# A helical miniprotein on the surface of DinB

The target is the damage-inducible protein DinB from Flavobacteriaceae, or possibly one domain of it.

Target sequence: MDTLKNLREELTAEYITTQNFLEGFPTNKNDYAPHSKSMKLGSLTNHILDIFGWPYIILNTDFIDLSSDYKPIIGEDKKSLQDKLDSEFNKSITALEEAKEEDLEPQWSIRKDGIKLMEWSKYGAMRQGLNQITHHRAQLGVYFRLLDIPVPGSYGPSADTTTT

The binder is an 87-residue helical miniprotein.

Starting sequence: SYFFVMLYYLVEVAEGMSDPKEAAQLLENVVKVLAPDIPEGDAEMLRRKAAAFKKAAEEGDEKKIREKRSNISDALKIILNEAMAAQ

Modelled complex:
């Protein structure tokens, strides 16, 4: 079983699907949220796109510390979000192409000021990222529905992509 | 921004944890690292809710565990969304 090949294929499929969502991204709706407990549309979308860059970060570090000066690019409109997705995806797909299977076994963690908050194998951390992409993109689909924006298909057609 | 979004993700991880003691420890740590970046009144309220969940987890009362987990998780999500919007 070639785990890196499977990760590259999965990330690529999620990238294509996410591109389709960004084609419908609405103008001036970044502050929309259906509830005070829900992320705002702009934050939710940027979070999904950040995760496409996680394989690159995970493969090139032993941990991230949330106190670092790292400042992700923030997309505010459709074009900047599309550019961000392409940039994050391309860094990660290249890193996965260059990696070896044993690079997936070491532990990796999220920290703040040296306090370990969570840890997994590098493979496990990438699985968390892939799960989050589909989880949050399903939320994005609900946001689109509530805003009367067509919802692209994910893993099959949606009500908006079915042809008769 | 990235800090607050990552803490929001960790709250969601804690909501799904089957071991309530582990979830309580994670949320206590989230509150600890978040406290310097939010108003002290909010930080104090979050500490009380995290402590209540931790106590429920230690006692093993399933009804209190569900109630107290929701209390701290919901409060964290609201405060984190406000922090993300203020940036």
């Amino acid at each position: 079983m070639d785990t890196l090949k499977n990760l590259r294929e999965e990330l690529t499929a999620e990238y294509i699907t996410t591109q389709n969502f960004l084609e419908g991204f609405p103008t001036n709706k970044n502050d929309y949220a259906p509830h005070s407990k829900s992320m705002k549309l702009g934050s939710l979308t940027n979070h999904i796109l950040d995760i496409f860059g996680w394989p690159y970060i995970i493969l090139n570090t032993d941990f991230i510390d949330l106190s670092s000066d790292y400042k992700p690019i923030i997309g505010e409109d459709k074009k900047s979000l599309q550019d961000k997705l392409d940039s994050e995806f391309n860094k990660s797909i290249t890193a996965l192409e260059e990696a070896k299977e044993e690079d997936l076994e070491p532990q990796w963690s999220i920290r703040k000021d040296g306090i370990k908050l969570m840890e997994w194998s590098k493979y496990g951390a990438m699985r968390q990222g892939l799960n989050q992409i589909t989880h949050h993109r399903a939320q994005l689909g609900v946001y689109f529905r509530l805003l009367d924006i067509p919802v692209p298909g994910s893993y099959g057609p949606s009500a908006d992509t079915t042809t008769t | 921004s990235y800090f607050f979004v990552m803490l929001y993700y960790l709250v969601e991880v804690a909501e799904g944890m089957s071991d309530p003691k582990e979830a309580a420890q994670l949320l206590e740590n989230v509150v600890k690292v978040l406290a310097p970046d939010i108003p002290e009144g909010d930080a104090e309220m979050l500490r009380r809710k995290a402590a209540a969940f931790k106590k429920a987890a230690e006692e093993g009362d399933e009804k209190k565990i569900r109630e107290k987990r929701s209390n701290i998780s919901d409060a964290l999500k609201i405060i984190l969304n406000e922090a993300m919007a203020a940036q």

The site on DinB combines helical residues (His47, Trp54, Gln128, Gln132, His135, His136), largely hydrophobic strand residues (Ile110, Leu117, Met118, Trp120), and loops carrying Ser36 to Lys40, Leu66, Tyr70 and Pro72.

All structures and outcomes here are computed, not measured. Each design changes the binder and is compared with the reference, the best design so far, initially the starting sequence.

## The histidine pair and the hydrophobic strands

The first design makes p.Glu12Asp in helix 1, where the glutamate grazes the target's His135, His136 and Gln139. If you make this change, predicted binding goes down. Aspartate keeps only faint contact with the histidines, so the shorter acid may lack the reach in this setting.

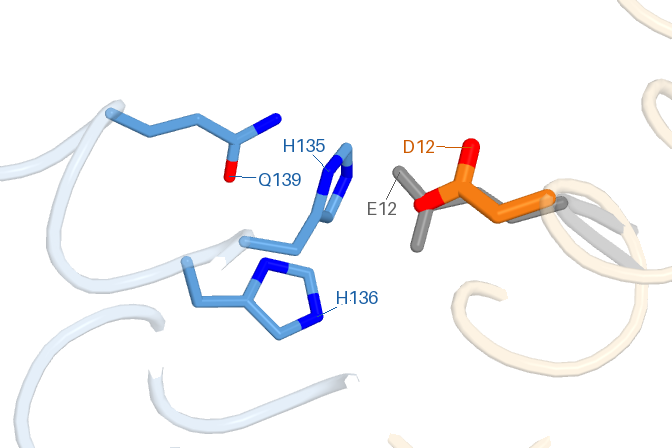
The p.Glu12Asp change beside target His135, His136 and Gln139, with the old side chain gray, the new one orange and target residues blue. In every panel, a dashed line is a polar contact in that particular model; the description keeps to bonds found in a majority of the models.

Binder Val13, next along the helix, rests against the target's Met118. Computed affinity following p.Val13Phe turns out lower. The ring adds contact with target Gln128, but binder Met17 loses its hold on Met118, suggesting that the extra bulk displaces a neighbor.

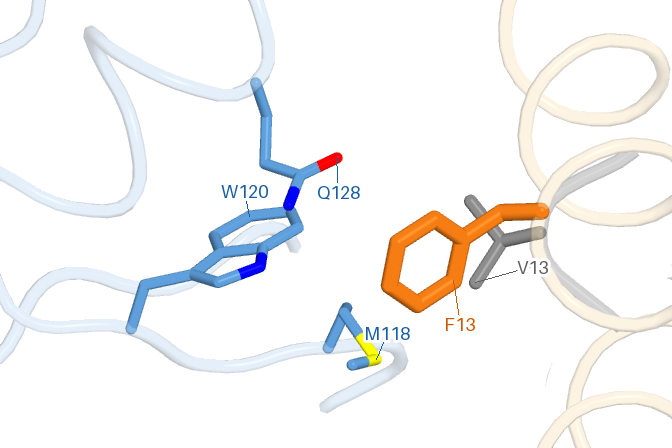
The p.Val13Phe change with target Met118, Trp120 and Gln128.

The pair p.Leu10Met and p.Ile78Glu alters a leucine lying on the target's Leu117 and Met118, and a helix 4 isoleucine lying on its Lys37. Basically, this pushes predicted binding steeply downward, and no reliable complex emerges. A more flexible side chain or a charge in place of hydrocarbon could each be responsible.

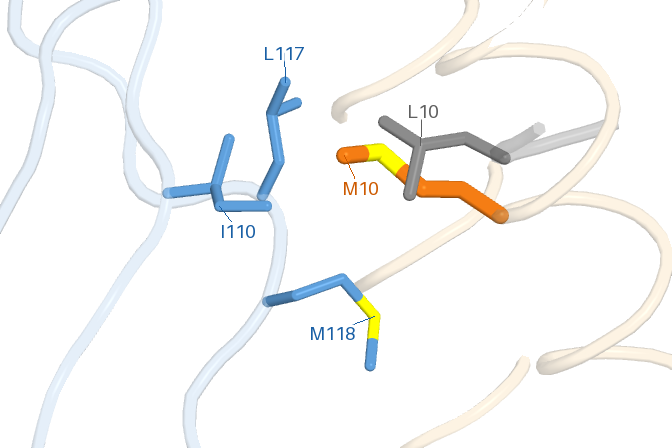
The p.Leu10Met change with target Ile110, Leu117 and Met118.

## The tip of helix 1 and the polar edge

Binder Tyr2 nestles among the target's Ile64, Leu66, Tyr70 and Pro72, while Leu26 in helix 2 meets target Met118. If you make p.Tyr2Leu and p.Leu26Ala, modelled binding drops sharply, leaving the binder's placement uncertain. Both changes remove hydrophobic surface, and their effects cannot be separated.

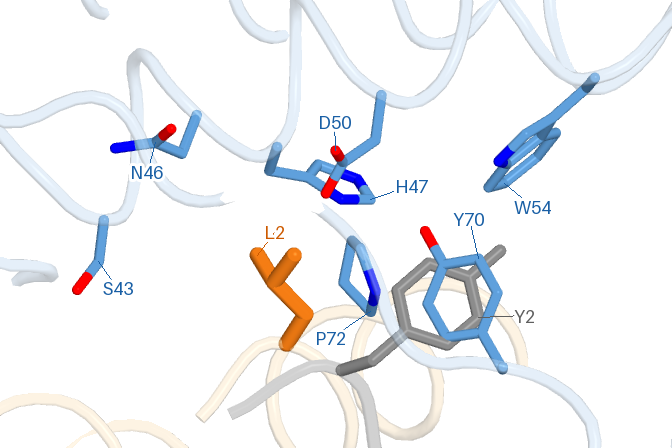
The p.Tyr2Leu change with target His47, Trp54, Tyr70 and Pro72.

Another design combines p.Tyr2Glu, at that same loop contact, with p.Glu12Lys, beside the target's histidines. Predicted affinity turns out far lower, with no trustworthy binding mode. Either an acid among hydrophobic residues or the charge reversal might account for it.

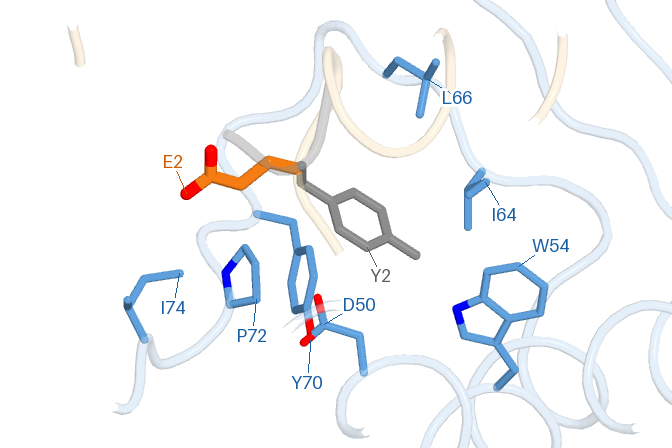
The p.Tyr2Glu change, overlaid on the reference pose, with target Ile64, Leu66, Tyr70 and Pro72.

The single change p.Glu12Ala removes the carboxylate that skims target His135, His136 and Gln139. It pushes expected binding far downward, and the complex is no longer well defined. Such light contacts hardly explain the loss, though a polar group may matter near the histidines.

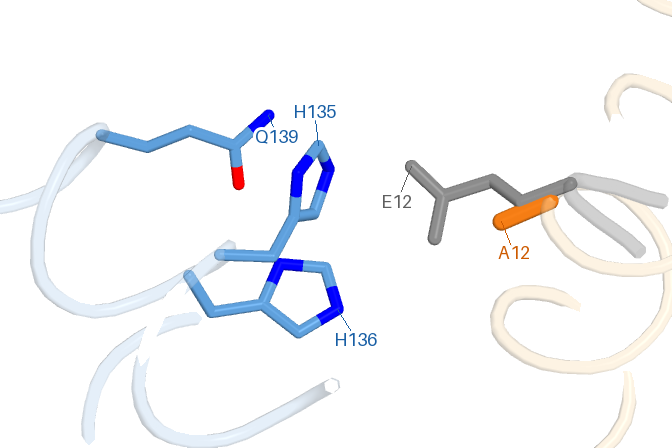
The p.Glu12Ala change with target His135, His136 and Gln139.

The pair p.Glu12Ile and p.Ile78Val replaces the same glutamate and shortens the side chain resting on target Lys37. With these changes, predicted binding goes down heavily, again without a dependable pose. This fits a dislike of nonpolar residues at binder position 12, although the valine may contribute.

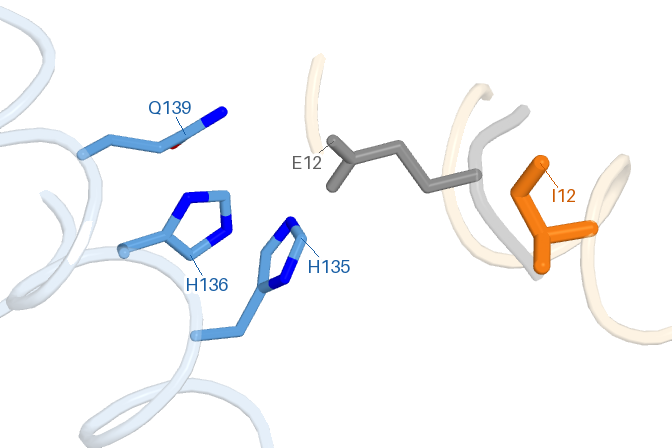
The p.Glu12Ile change with target His135, His136 and Gln139.

## The Lys37 loop and the center of the site

Binder Tyr8 hydrogen-bonds to the backbone of target Lys37 and leans on Met39. Here p.Tyr8Trp accompanies p.Glu12Asp, at the light histidine contact. Computed affinity turns out higher, and this design becomes the reference.

Trp8 gives up the hydrogen bond but spreads over the target's Lys37, Ser38 and Met39, and Asp12 now hydrogen-bonds to its His136. Binder Met6 leaves target Ile110, while Leu10 and Val13 leave Met118. Since the aspartate alone is unfavorable, the broad indole probably makes the difference, perhaps by reseating the helix.

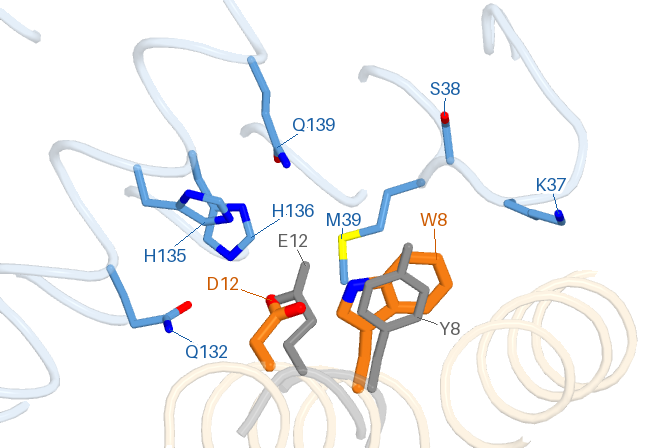
The p.Tyr8Trp and p.Glu12Asp changes with target Lys37, Ser38, Met39, His135 and His136.

From this reference, p.Asp12His and p.Asn81Ser replace residues that hydrogen-bond to target His136 and to the backbone of target Ser36 and Ser38, respectively. Together they push predicted binding steeply downward, and no convincing arrangement is found. Disturbing both polar anchors is a plausible cause: serine may be too short to bridge the loop as an amide does.

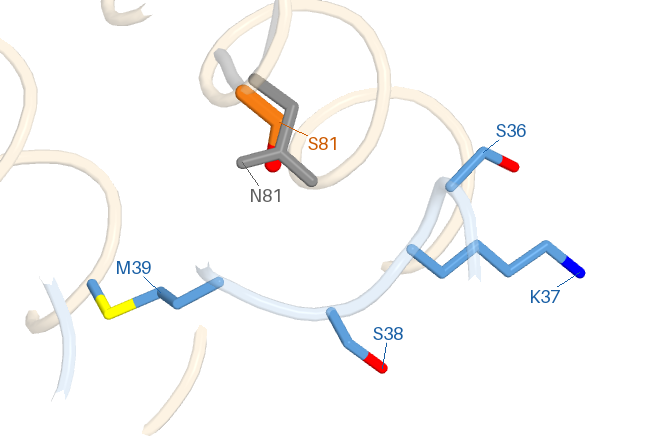
The p.Asn81Ser change, overlaid on the reference pose, with target Ser36, Lys37, Ser38 and Met39.

Binder Tyr9 hydrogen-bonds to target Gln128 in the starting design, but in the reference it simply sits among the target's His47, Trp54, Ile110, Trp120 and Gln132. If you make p.Tyr9Phe, modelled binding goes up, and the change is carried into the reference. The ring trades His47 for Gln128, and a backbone hydrogen bond to Gln132 appears. Removing a hydroxyl with no evident partner probably lets the ring settle better into this largely hydrophobic pocket.

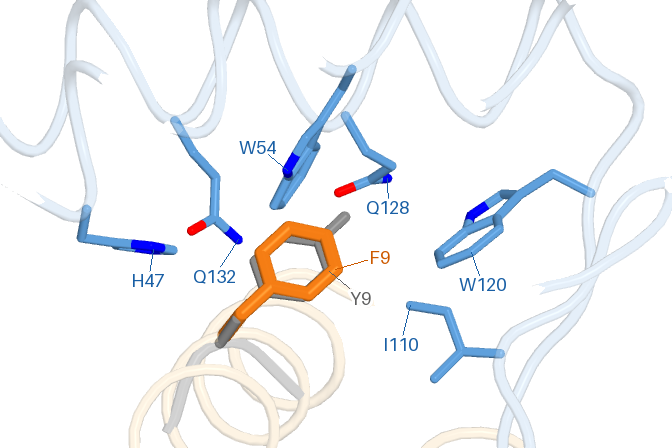
The p.Tyr9Phe change with target His47, Trp54, Ile110, Trp120, Gln128 and Gln132.

## Along helix 1 and its flanks

The change p.Tyr2Phe removes the hydroxyl from a ring that now touches the target's Tyr70 and Pro72. Predicted affinity turns out about unchanged, so the reference keeps tyrosine. Phenylalanine preserves both contacts and adds target Leu66, suggesting that the ring matters more than its hydroxyl.

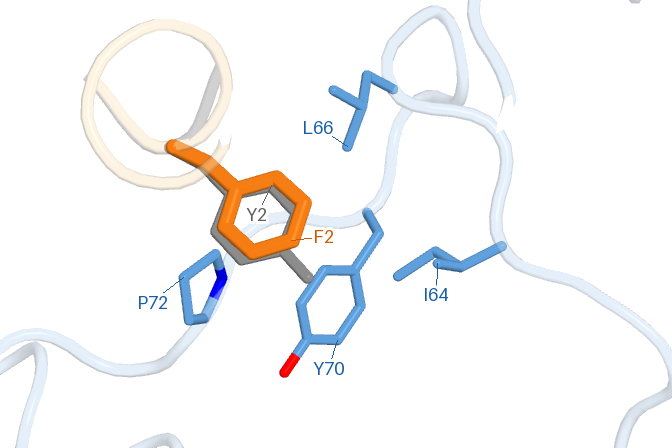
The p.Tyr2Phe change with target Ile64, Leu66, Tyr70 and Pro72.

Made alone, p.Asp12His replaces the hydrogen-bond partner of target His136. Basically, it pushes expected binding downward. The imidazole lies against target His135 and His136 without that bond, and binder Asn81 gains one to the backbone of target Lys37. The milder loss hints that p.Asn81Ser adds to the damage in the earlier pair, although the references differ.

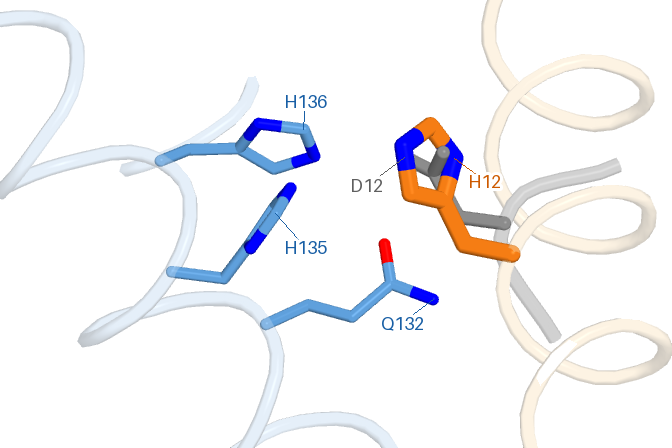
The p.Asp12His change with target Gln132, His135 and His136.

Binder Leu10 now contacts the target's Ile110 and Leu117, and Asp74 forms a salt bridge with its Lys37. If you make p.Leu10Trp and p.Asp74Asn, predicted binding falls a long way. The neutral amide loses the salt bridge. The indole reaches target Ile110, Met118, Trp120 and Gln128, while binder Phe9 shifts from Trp54 and Ile110 toward Met39, and Val5 leaves target His47. Crowding, the lost charge or both could outweigh the new contacts.

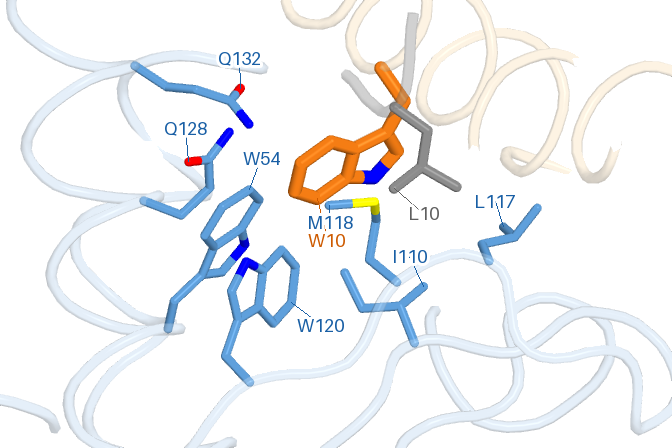
The p.Leu10Trp change with target Trp54, Ile110, Leu117, Met118, Trp120 and Gln128.

Binder Phe3 lies against the target's Leu66 and Lys112. Computed affinity following p.Phe3Met is essentially the same, and the reference stands. Methionine retains only Leu66, so the lysine contact seems to contribute little.

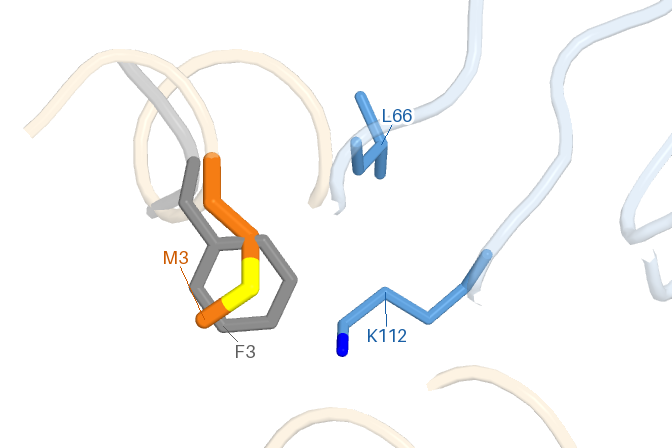
The p.Phe3Met change with target Leu66 and Lys112.

The pair p.Asp12Ser and p.Asn29Lys alters the partner of target His136 and a helix 2 residue that brushes target Lys116 and Leu117. It leaves predicted binding roughly level, and neither change is kept. Ser12 merely grazes target Gln132, and Phe9 loses its backbone bond there, but Lys29 hydrogen-bonds to the target's Lys116 backbone and lies along Leu117. Gains may offset losses, or a small polar residue may suffice at position 12.

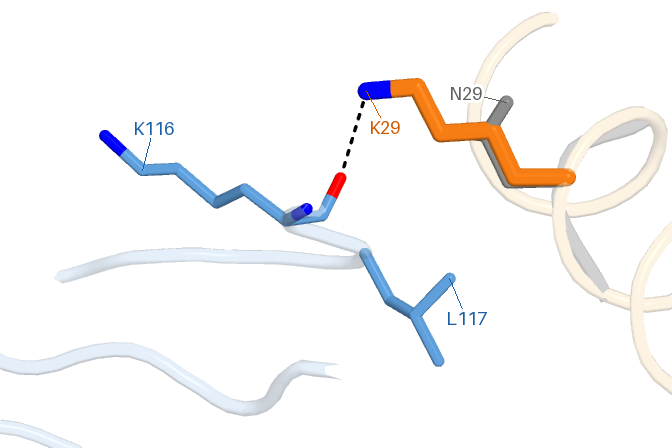
The p.Asn29Lys change with target Lys116 and Leu117.

Binder Val5 rests on the target's His47, while Leu7 lightly touches its Leu66 and Leu117. If you make p.Val5Ala and p.Leu7Phe, modelled binding goes down markedly. Ala5 still meets His47 and Phe7 engages target Leu66 and Lys112, although binder Leu26 loses target Met118. These contacts do not readily explain so large a drop.

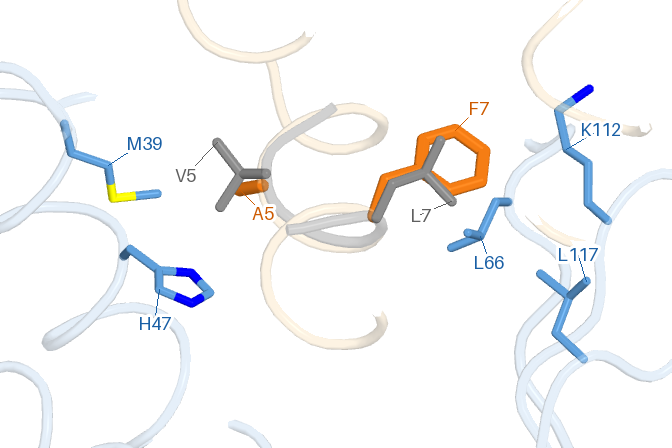
The p.Val5Ala and p.Leu7Phe changes with target Met39, His47, Leu66, Lys112 and Leu117.

## The whole interface

The best design carries p.Tyr8Trp, p.Tyr9Phe and p.Glu12Asp. Its interface is confidently modelled, and its predicted binding is far better than that of the starting design.

Final sequence: SYFFVMLWFLVDVAEGMSDPKEAAQLLENVVKVLAPDIPEGDAEMLRRKAAAFKKAAEEGDEKKIREKRSNISDALKIILNEAMAAQ

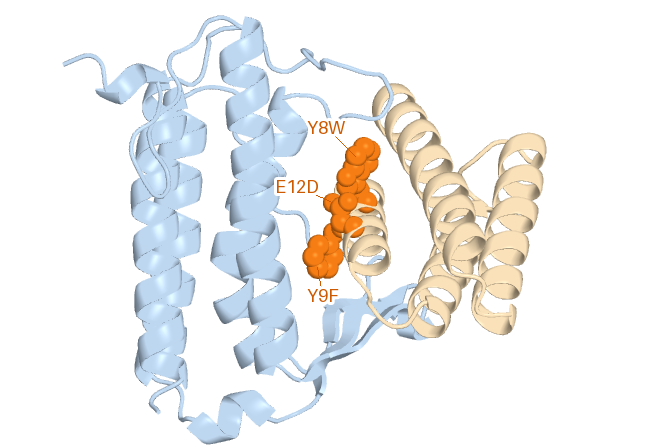
The final complex, with the target pale blue, the binder pale orange and side chains that differ from the start as orange spheres.

The predictions favor a binder whose helix 1 carries the interface: tryptophan at position 8 across the target's Ser38 and Met39, and phenylalanine at 9 among its Trp54, Ile110 and Trp120. Alongside Trp8, aspartate at 12 suits target His136. Binder position 2 accepts either tyrosine or phenylalanine, and position 3 either phenylalanine or methionine.

They also favor keeping the binder's Val5, Leu7, Leu10 and Leu26, and its Asp74, Ile78 and Asn81 against the target's Lys37 loop, although this evidence comes only from paired changes. They disfavor a bulky ring at binder position 13, alanine or histidine at 12 and, less certainly, giving up the aromatic ring at 2.